The target was a VOC domain-containing protein from Bacteroidota. Its binding site combined a strand available for backbone pairing, neighbouring loops and a hydrophobic patch.

Target sequence: MTQLHNPVAYFEIPVHDMARAVEFYANVFGYTFDIDTIDNYEMALFPWQAAHPGITGALVKGDVYKATNNGIILYFHTNDIAYTLQCAIDNGAKVLYPITVNEQYGFAVAEFEDTEGNRIALRQVFNEA

Starting minibinder, 93 residues: MTFHREAVADDAAALRAVVVAAIRLIAESGDPDAVVVLRVKVELDAEMLREIYRALREEGGGLPLQASAEEDADDPDYWIIYVYPAFSRRRPR

Computed backbone of the complex, before any changes:
């Protein structure tokens, strides 16, 4: 029997100004980044801990990395989507899709454009009470 | 048809009551394009969003309901909450 994985193993978010991007994601989400340079590509690694579920990734700056608000949409976890979205706005993001709840799904979503021009989504899963 | 209502919701129960009233307006209208626009003084946190979801799921009577929320442009103490039937399974807007 083949060992099953969820489809995505790692992600990269293109950035044009690494200092600006690191500040944005740190202020909005509270992440601490590990900065590295490999073959003239600058990378800021999102937090990773073996005990935590899910995947991690990096902010990446380099000639072939171009931000877009019309590509793949990554959904970041949040425990308080209204608060996180407001933090994003306060740090220079603009809202692309407002906080939305559907009766079929136990989560809220929203989308914003980050300081680099990427379309980023938020997802808040509702805990059963 | 588009309905407009204003309210103050100091807690989850008050917000639920406002959303349930909106659901009933939609159901009684018989209009698949009905939208209720709620201007609500509320702190829209995780608990409040969960309550909107619960109201849609529990009180919707099988209607495929959706709600969207954005901060009121004129007063940040208020949120504009749209409640409407979403008969298409297209990406939420």
């Amino acid at each position: 029997m083949t060992q099953l994985h969820n489809p995505v193993a790692y992600f990269e978010i293109p950035v044009h100004d690494m200092a600006r991007a690191v500040e944005f994601y740190a202020n909005v989400f509270g992440y601490t980044f590990d900065i590295d340079t490999i073959d003239n590509y600058e990378m800021a690694l999102f937090p990773w801990q073996a005990a935590h579920p899910g995947i991690t990734g990096a902010l990446v700056k380099g000639d072939v990395y171009k931000a877009t608000n019309n590509g793949i949409i990554l959904y970041f976890h949040t425990n308080d989507i209204a608060y996180t979205l407001q933090c994003a706005i306060d740090n220079g993001a603009k809202v692309l899709y407002p906080i939305t709840v559907n009766e079929q799904y136990g989560f809220a979503v929203a989308e914003f454009e980050d300081t680099e021009g990427n379309r980023i989504a938020l997802r808040q899963v509702f805990n059963e009470a | 048809m588009t309905f407009h209502r204003e309210a103050v919701a100091d807690d989850a129960a008050a917000l639920r009551a406002v959303v349930v009233a909106a659901i009933r307006l939609i159901a009684e209208s018989g209009d698949p394009d009905a939208v209720v626009v709620l201007r609500v003084k509320v702190e829209l946190d995780a608990e409040m969003l969960r309550e909107i979801y619960r109201a849609l799921r529990e009180e919707g009577g099988g209607l495929p309901l959706q709600a969207s929320a954005e901060e009121d442009a004129d007063d940040p103490d208020y949120w504009i909450i749209y409640v409407y039937p979403a008969f298409s399974r297209r990406r939420p807007r």

All structures and outcomes here were computed, not measured. At the start, the binder's third strand paired with the backbone of target I99, V101 and E103, while its second helix rested against target I99, V101, F126 and the loop around Y105. Each round tested one swap against the reference, the best design up to that point.

In the first round, the A69P variant showed greatly reduced predicted binding. Binder A69, in the third strand, had formed a backbone hydrogen bond with target I99, and the variant had no reliable pose. Proline lacks an amide hydrogen and restricts the backbone, so it probably disrupted the pairing.

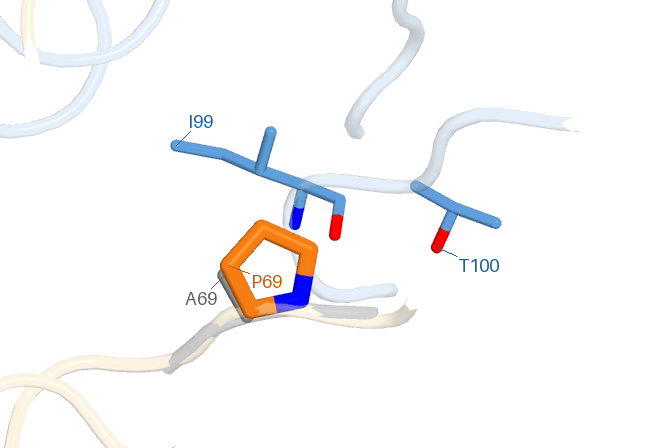
A69P is laid onto the earlier pose near target I99 and T100, with the old side chain gray, the new one orange and target residues blue. The close-ups each come from a single predicted structure, whose polar contacts are dashed; a bond that most other predictions lack is treated as absent in the text.

L49M was predicted to impair binding severely. Binder L49, in the second helix, had packed against target I99 and F126, whereas the methionine variant could not be placed with confidence. A longer, more flexible side chain may have fitted this patch poorly.

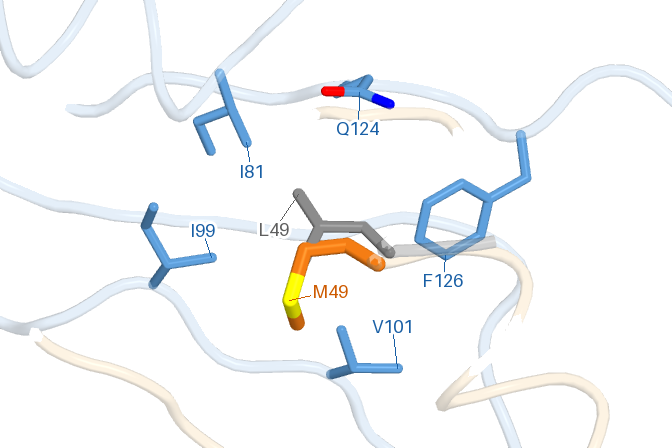
L49M is laid onto the earlier pose near target I99, V101 and F126.

Grafting E71R onto the reference improved its predicted grip. The glutamate, in the binder's third strand, had only grazed target Q86, but arginine hydrogen-bonded to it, plausibly helped by its longer reach and donor groups. This variant became the reference.

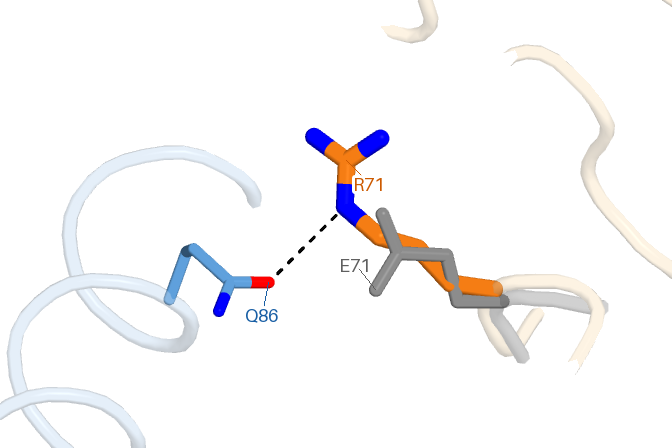
E71R is shown beside target Q86.

The R91K variant showed essentially unchanged predicted binding. In a binder loop, arginine had packed against target Y97 and formed a salt bridge with target E111, while lying near the like-charged target R119. Lysine kept no lasting contact, although binder R50 gained a hydrogen bond to the backbone of target N127. The changes may have balanced, and the swap was not kept.

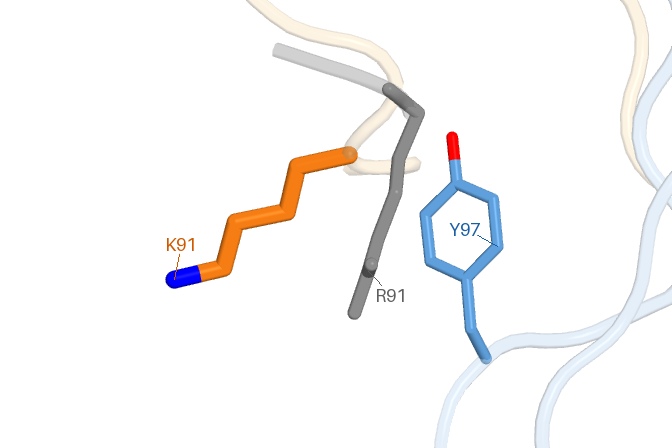
R91K is shown near target Y97, with the old binder laid onto the new pose.

A46T was predicted to improve binding. Alanine, in the binder's second helix, had scarcely reached target N79, D80 and Q124. Threonine hydrogen-bonded to target Q124 and the backbone of target N79, suggesting that a small hydroxyl side chain suited this polar spot. Although binder W79 lost its packing against target A82, the new reference carried both A46T and E71R.

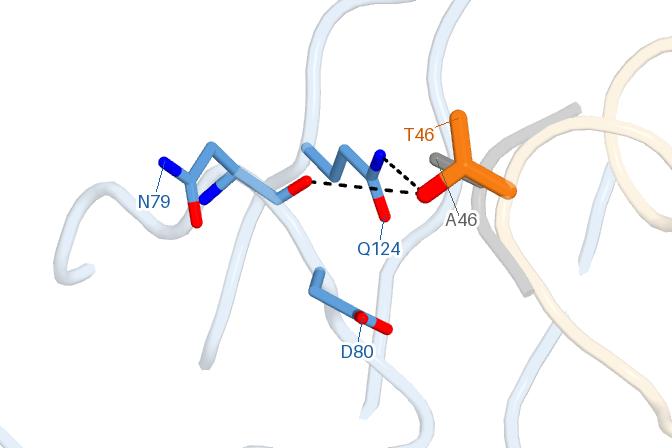
A46T is shown among target N79, D80 and Q124.

Adding L56T loosened the reference's predicted grip. Both residues, in the binder's second helix, packed against target E103, and the variant gained packing of binder Y53 on target N102 and binder R93 on target Y75. These contacts did not explain the decline, though threonine's lower helix propensity may have contributed.

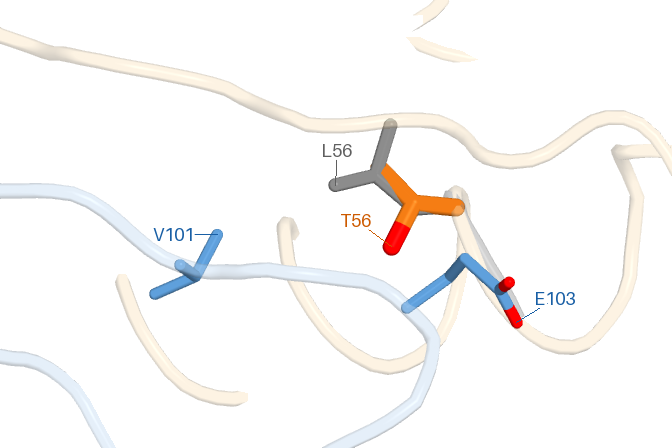
L56T is shown beside target V101 and E103.

Retested on the current reference, the L49M variant showed reduced predicted binding. Methionine kept the helix's contact with target F126 but exchanged target I99 for I81. Taken with the earlier round, this suggested that leucine's branched shape mattered in addition to its hydrophobicity.

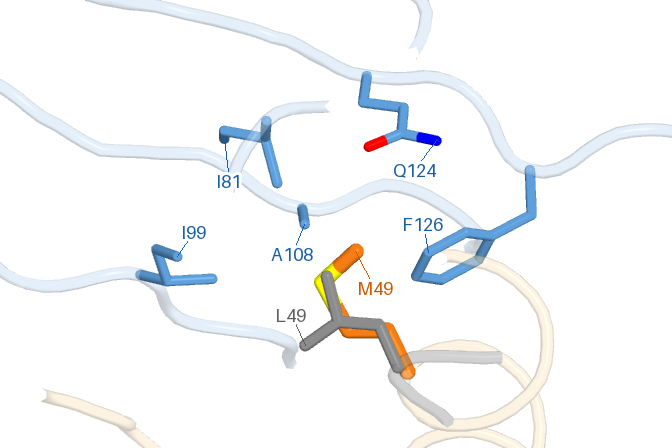
L49M is shown among target I81, I99 and F126.

P64N made little difference to computed binding. Proline, in the loop before the binder's third strand, had lightly brushed target E103. Asparagine hydrogen-bonded to target Q104 and made a backbone hydrogen bond with target E103, while binder L65 and L56 also gained contacts. The new bonds may merely have replaced bonds to water, and proline stayed.

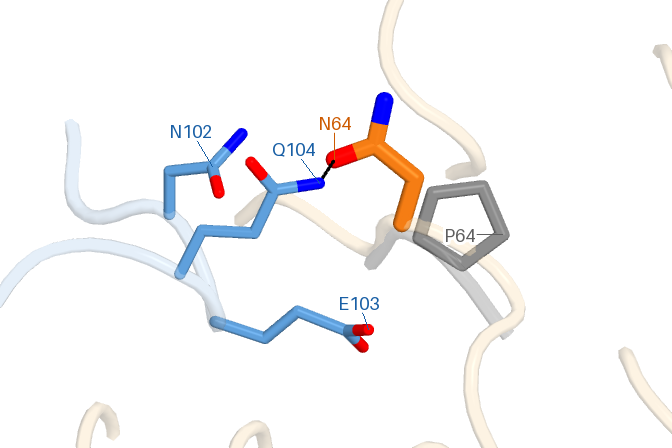
P64N is shown beside target N102, E103 and Q104.

Introducing L65A weakened the reference's predicted hold. This position in the binder's third strand kept its backbone hydrogen bond with target E103, and binder L56 gained packing on target V101. With the pairing intact, one possible explanation was that leucine supported the binder's own fold.

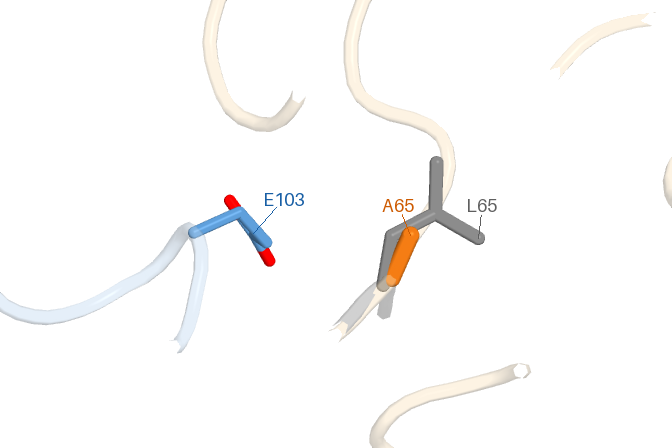
L65A is shown beside target E103.

The R89H variant showed much the same predicted binding. This binder loop arginine had contacted target Q104 in the starting design, but by now only skimmed target Y105. Histidine made no persistent contact, so there was apparently little to lose.

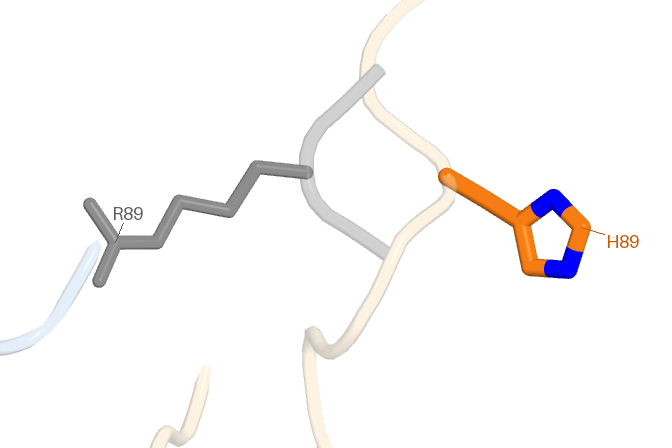
R89H is shown with the old binder laid onto the new pose and no target residue close enough to draw.

A69L was predicted to leave binding about the same. Unlike proline, leucine preserved the strand's backbone hydrogen bond with target I99, and it also packed against that residue. Binder L49 lost its own contact with target I99, while binder L56 reached target V101, so the packing seemed to have been redistributed. Alanine was retained.

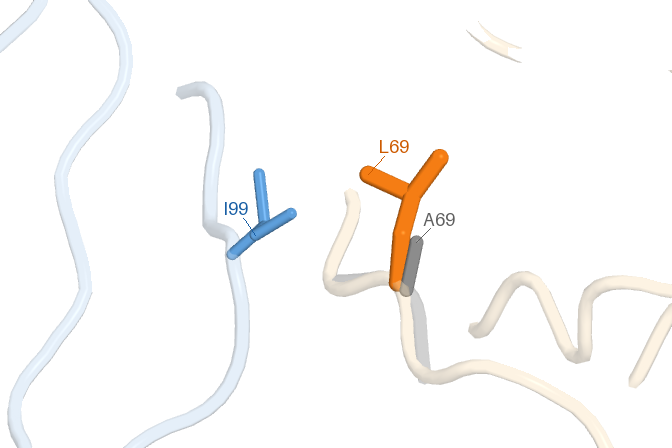
A69L is shown beside target I99.

Grafting on Y53F left the reference's predicted grip about the same. From the binder's second helix, either ring packed against target E103, Y105, G106 and F126, and binder W79 regained target A82 in the variant. The tyrosine hydroxyl appeared dispensable, but the swap offered no advantage and was dropped.

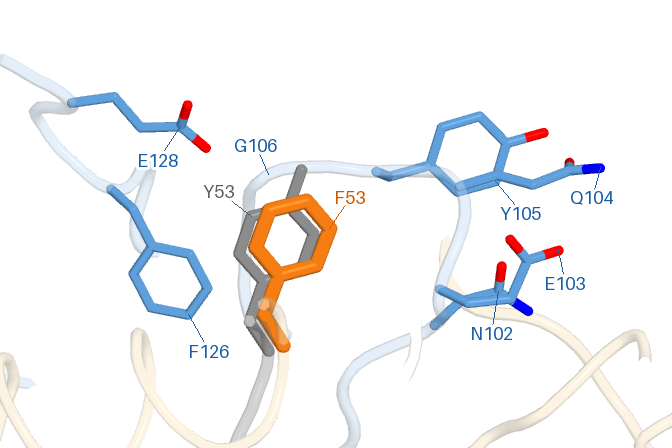
Y53F is shown among target E103, Y105, G106 and F126.

The L65G variant showed reduced predicted binding. As with alanine, the backbone hydrogen bond to target E103 survived and binder L56 reached target V101. Both small residues favor strands less than leucine and offer less internal packing, which could account for their shared decline.

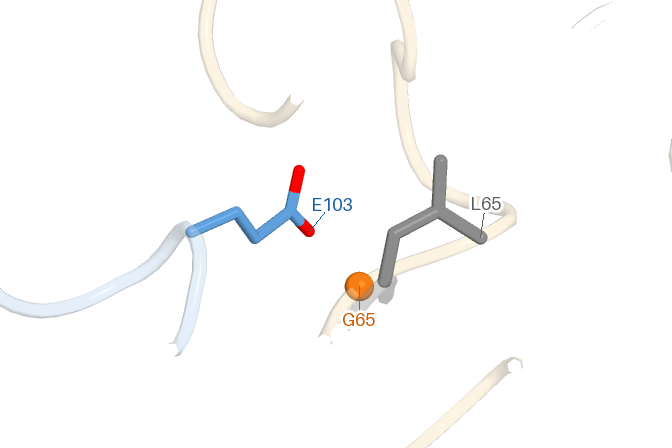
L65G is shown beside target E103.

A69E greatly impaired modelled binding. Where alanine had paired with the backbone of target I99, glutamate yielded no dependable pose. Since leucine had been tolerated, size alone was an unlikely cause, and a charge beside the hydrophobic target I99 was more plausible.

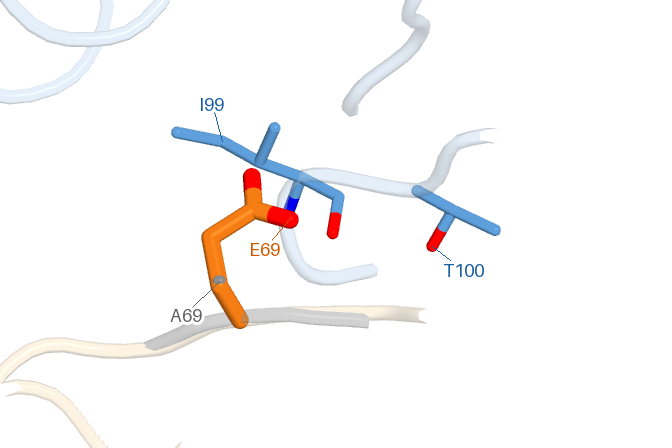
A69E is laid onto the earlier pose near target I99 and T100.

Introducing Y53S left the reference's predicted hold roughly unchanged. Serine gave up the ring's packing on target E103, Y105, G106 and F126, but touched target V101 and hydrogen-bonded to the backbone of target N102 and Y105. Binder I52 and L56 gained packing, while binder Q66 lost contacts with target T100 and N102. The rearrangement apparently compensated for the missing ring, and tyrosine stayed.

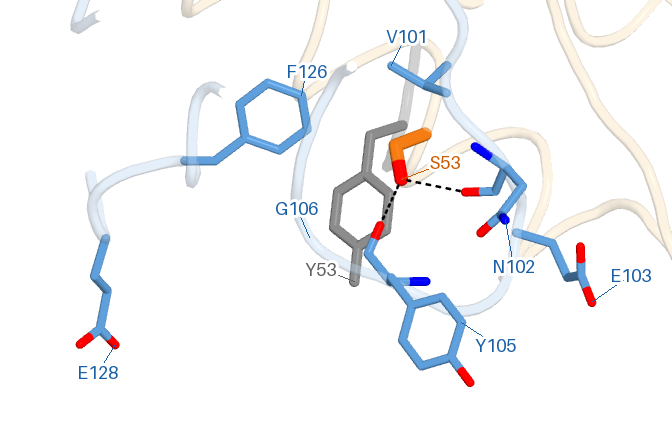
Y53S is shown among target V101, N102, Y105 and F126.

The L44H variant showed weaker predicted binding. Leucine, in a binder loop, had only grazed target A82, and histidine made no lasting contact. Binder S68 and W79 gained packing, but hydrogen bonds were lost from binder T46 to target N79 and Q124, and from binder S68 to target T100. Leucine may therefore have helped position the neighbouring helix.

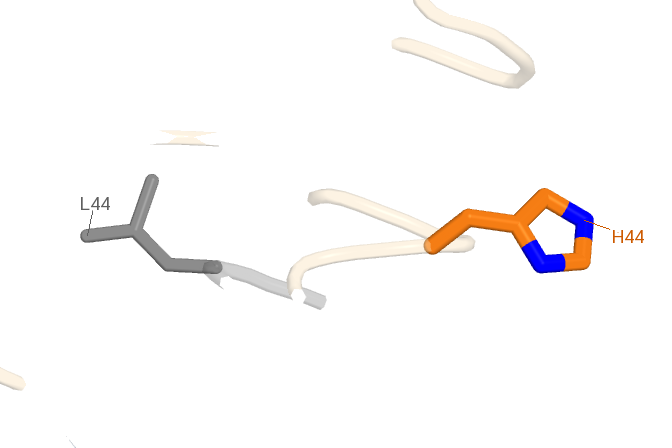
L44H is shown with the old binder laid onto the new pose and no target residue close enough to draw.

Q66F was predicted to impair binding. Glutamine, in the binder's third strand, had packed against target T100 and N102 and hydrogen-bonded to N102. Phenylalanine kept the packing but could not supply that bond. Despite gains at binder L56 and L65, this polar face seemed to suit the amide better than the ring.

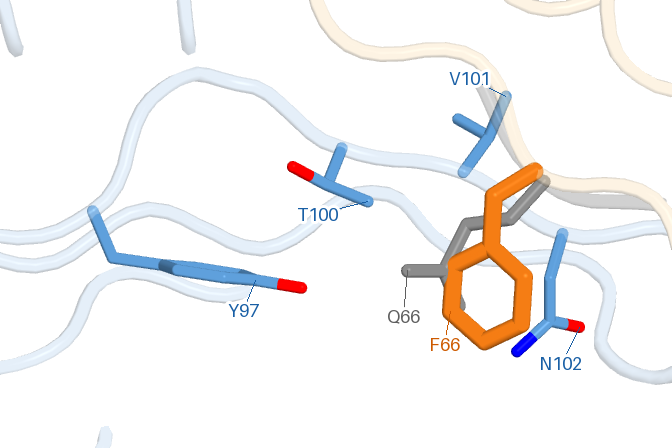
Q66F is shown beside target T100, V101 and N102.

Adding R89N left the reference's predicted grip essentially unchanged. Like histidine, asparagine lost the faint touch on target Y105 and found no stable partner, again suggesting that this binder loop position contributed little.

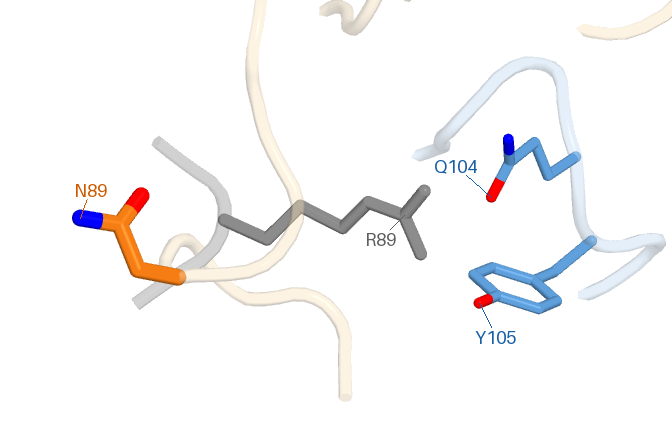
R89N is shown near target Q104 and Y105.

The P64T variant showed reduced predicted binding. Threonine replaced proline's slight contact with target E103 by packing against target Q104. It lacked the hydrogen bonds made by asparagine, which may have offset the loss of proline's rigidity in this binder loop.

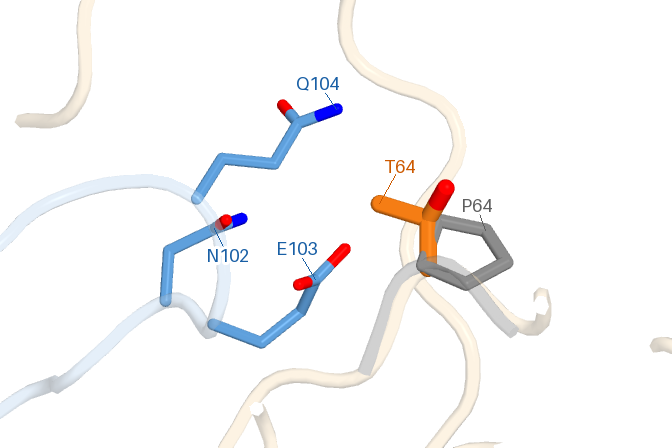
P64T is shown beside target N102, E103 and Q104.

The best design overall carried A46T/E71R. It had a confidently modelled interface and was predicted to bind far better than the starting design.

Final sequence: MTFHREAVADDAAALRAVVVAAIRLIAESGDPDAVVVLRVKVELDTEMLREIYRALREEGGGLPLQASAERDADDPDYWIIYVYPAFSRRRPR

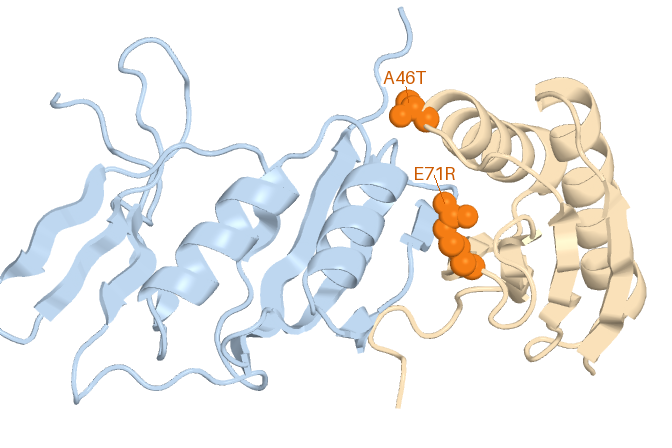
The final complex is shown with the target pale blue, the binder pale orange and the A46T/E71R side chains as orange spheres.

Taken together, the predictions favored a binder strand paired through positions 65, 67 and 69 with target E103, V101 and I99. Along that strand they favored leucine over small residues at 65, a hydrogen-bonding glutamine at 66, and alanine or leucine at 69, avoiding proline and glutamate there. In the binder helix, they favored leucine over methionine at 49, against target I99 and F126, and leucine over threonine at 56. Binder position 53 accepted either an aromatic ring or serine, and the swaps at 89 and 91 mattered little, whereas histidine at 44 and threonine at 64 were best avoided. The predicted gains came where side chains that had hardly reached the target gave way to hydrogen-bonding ones: threonine at binder 46 for target N79 and Q124, and arginine at binder 71 for target Q86.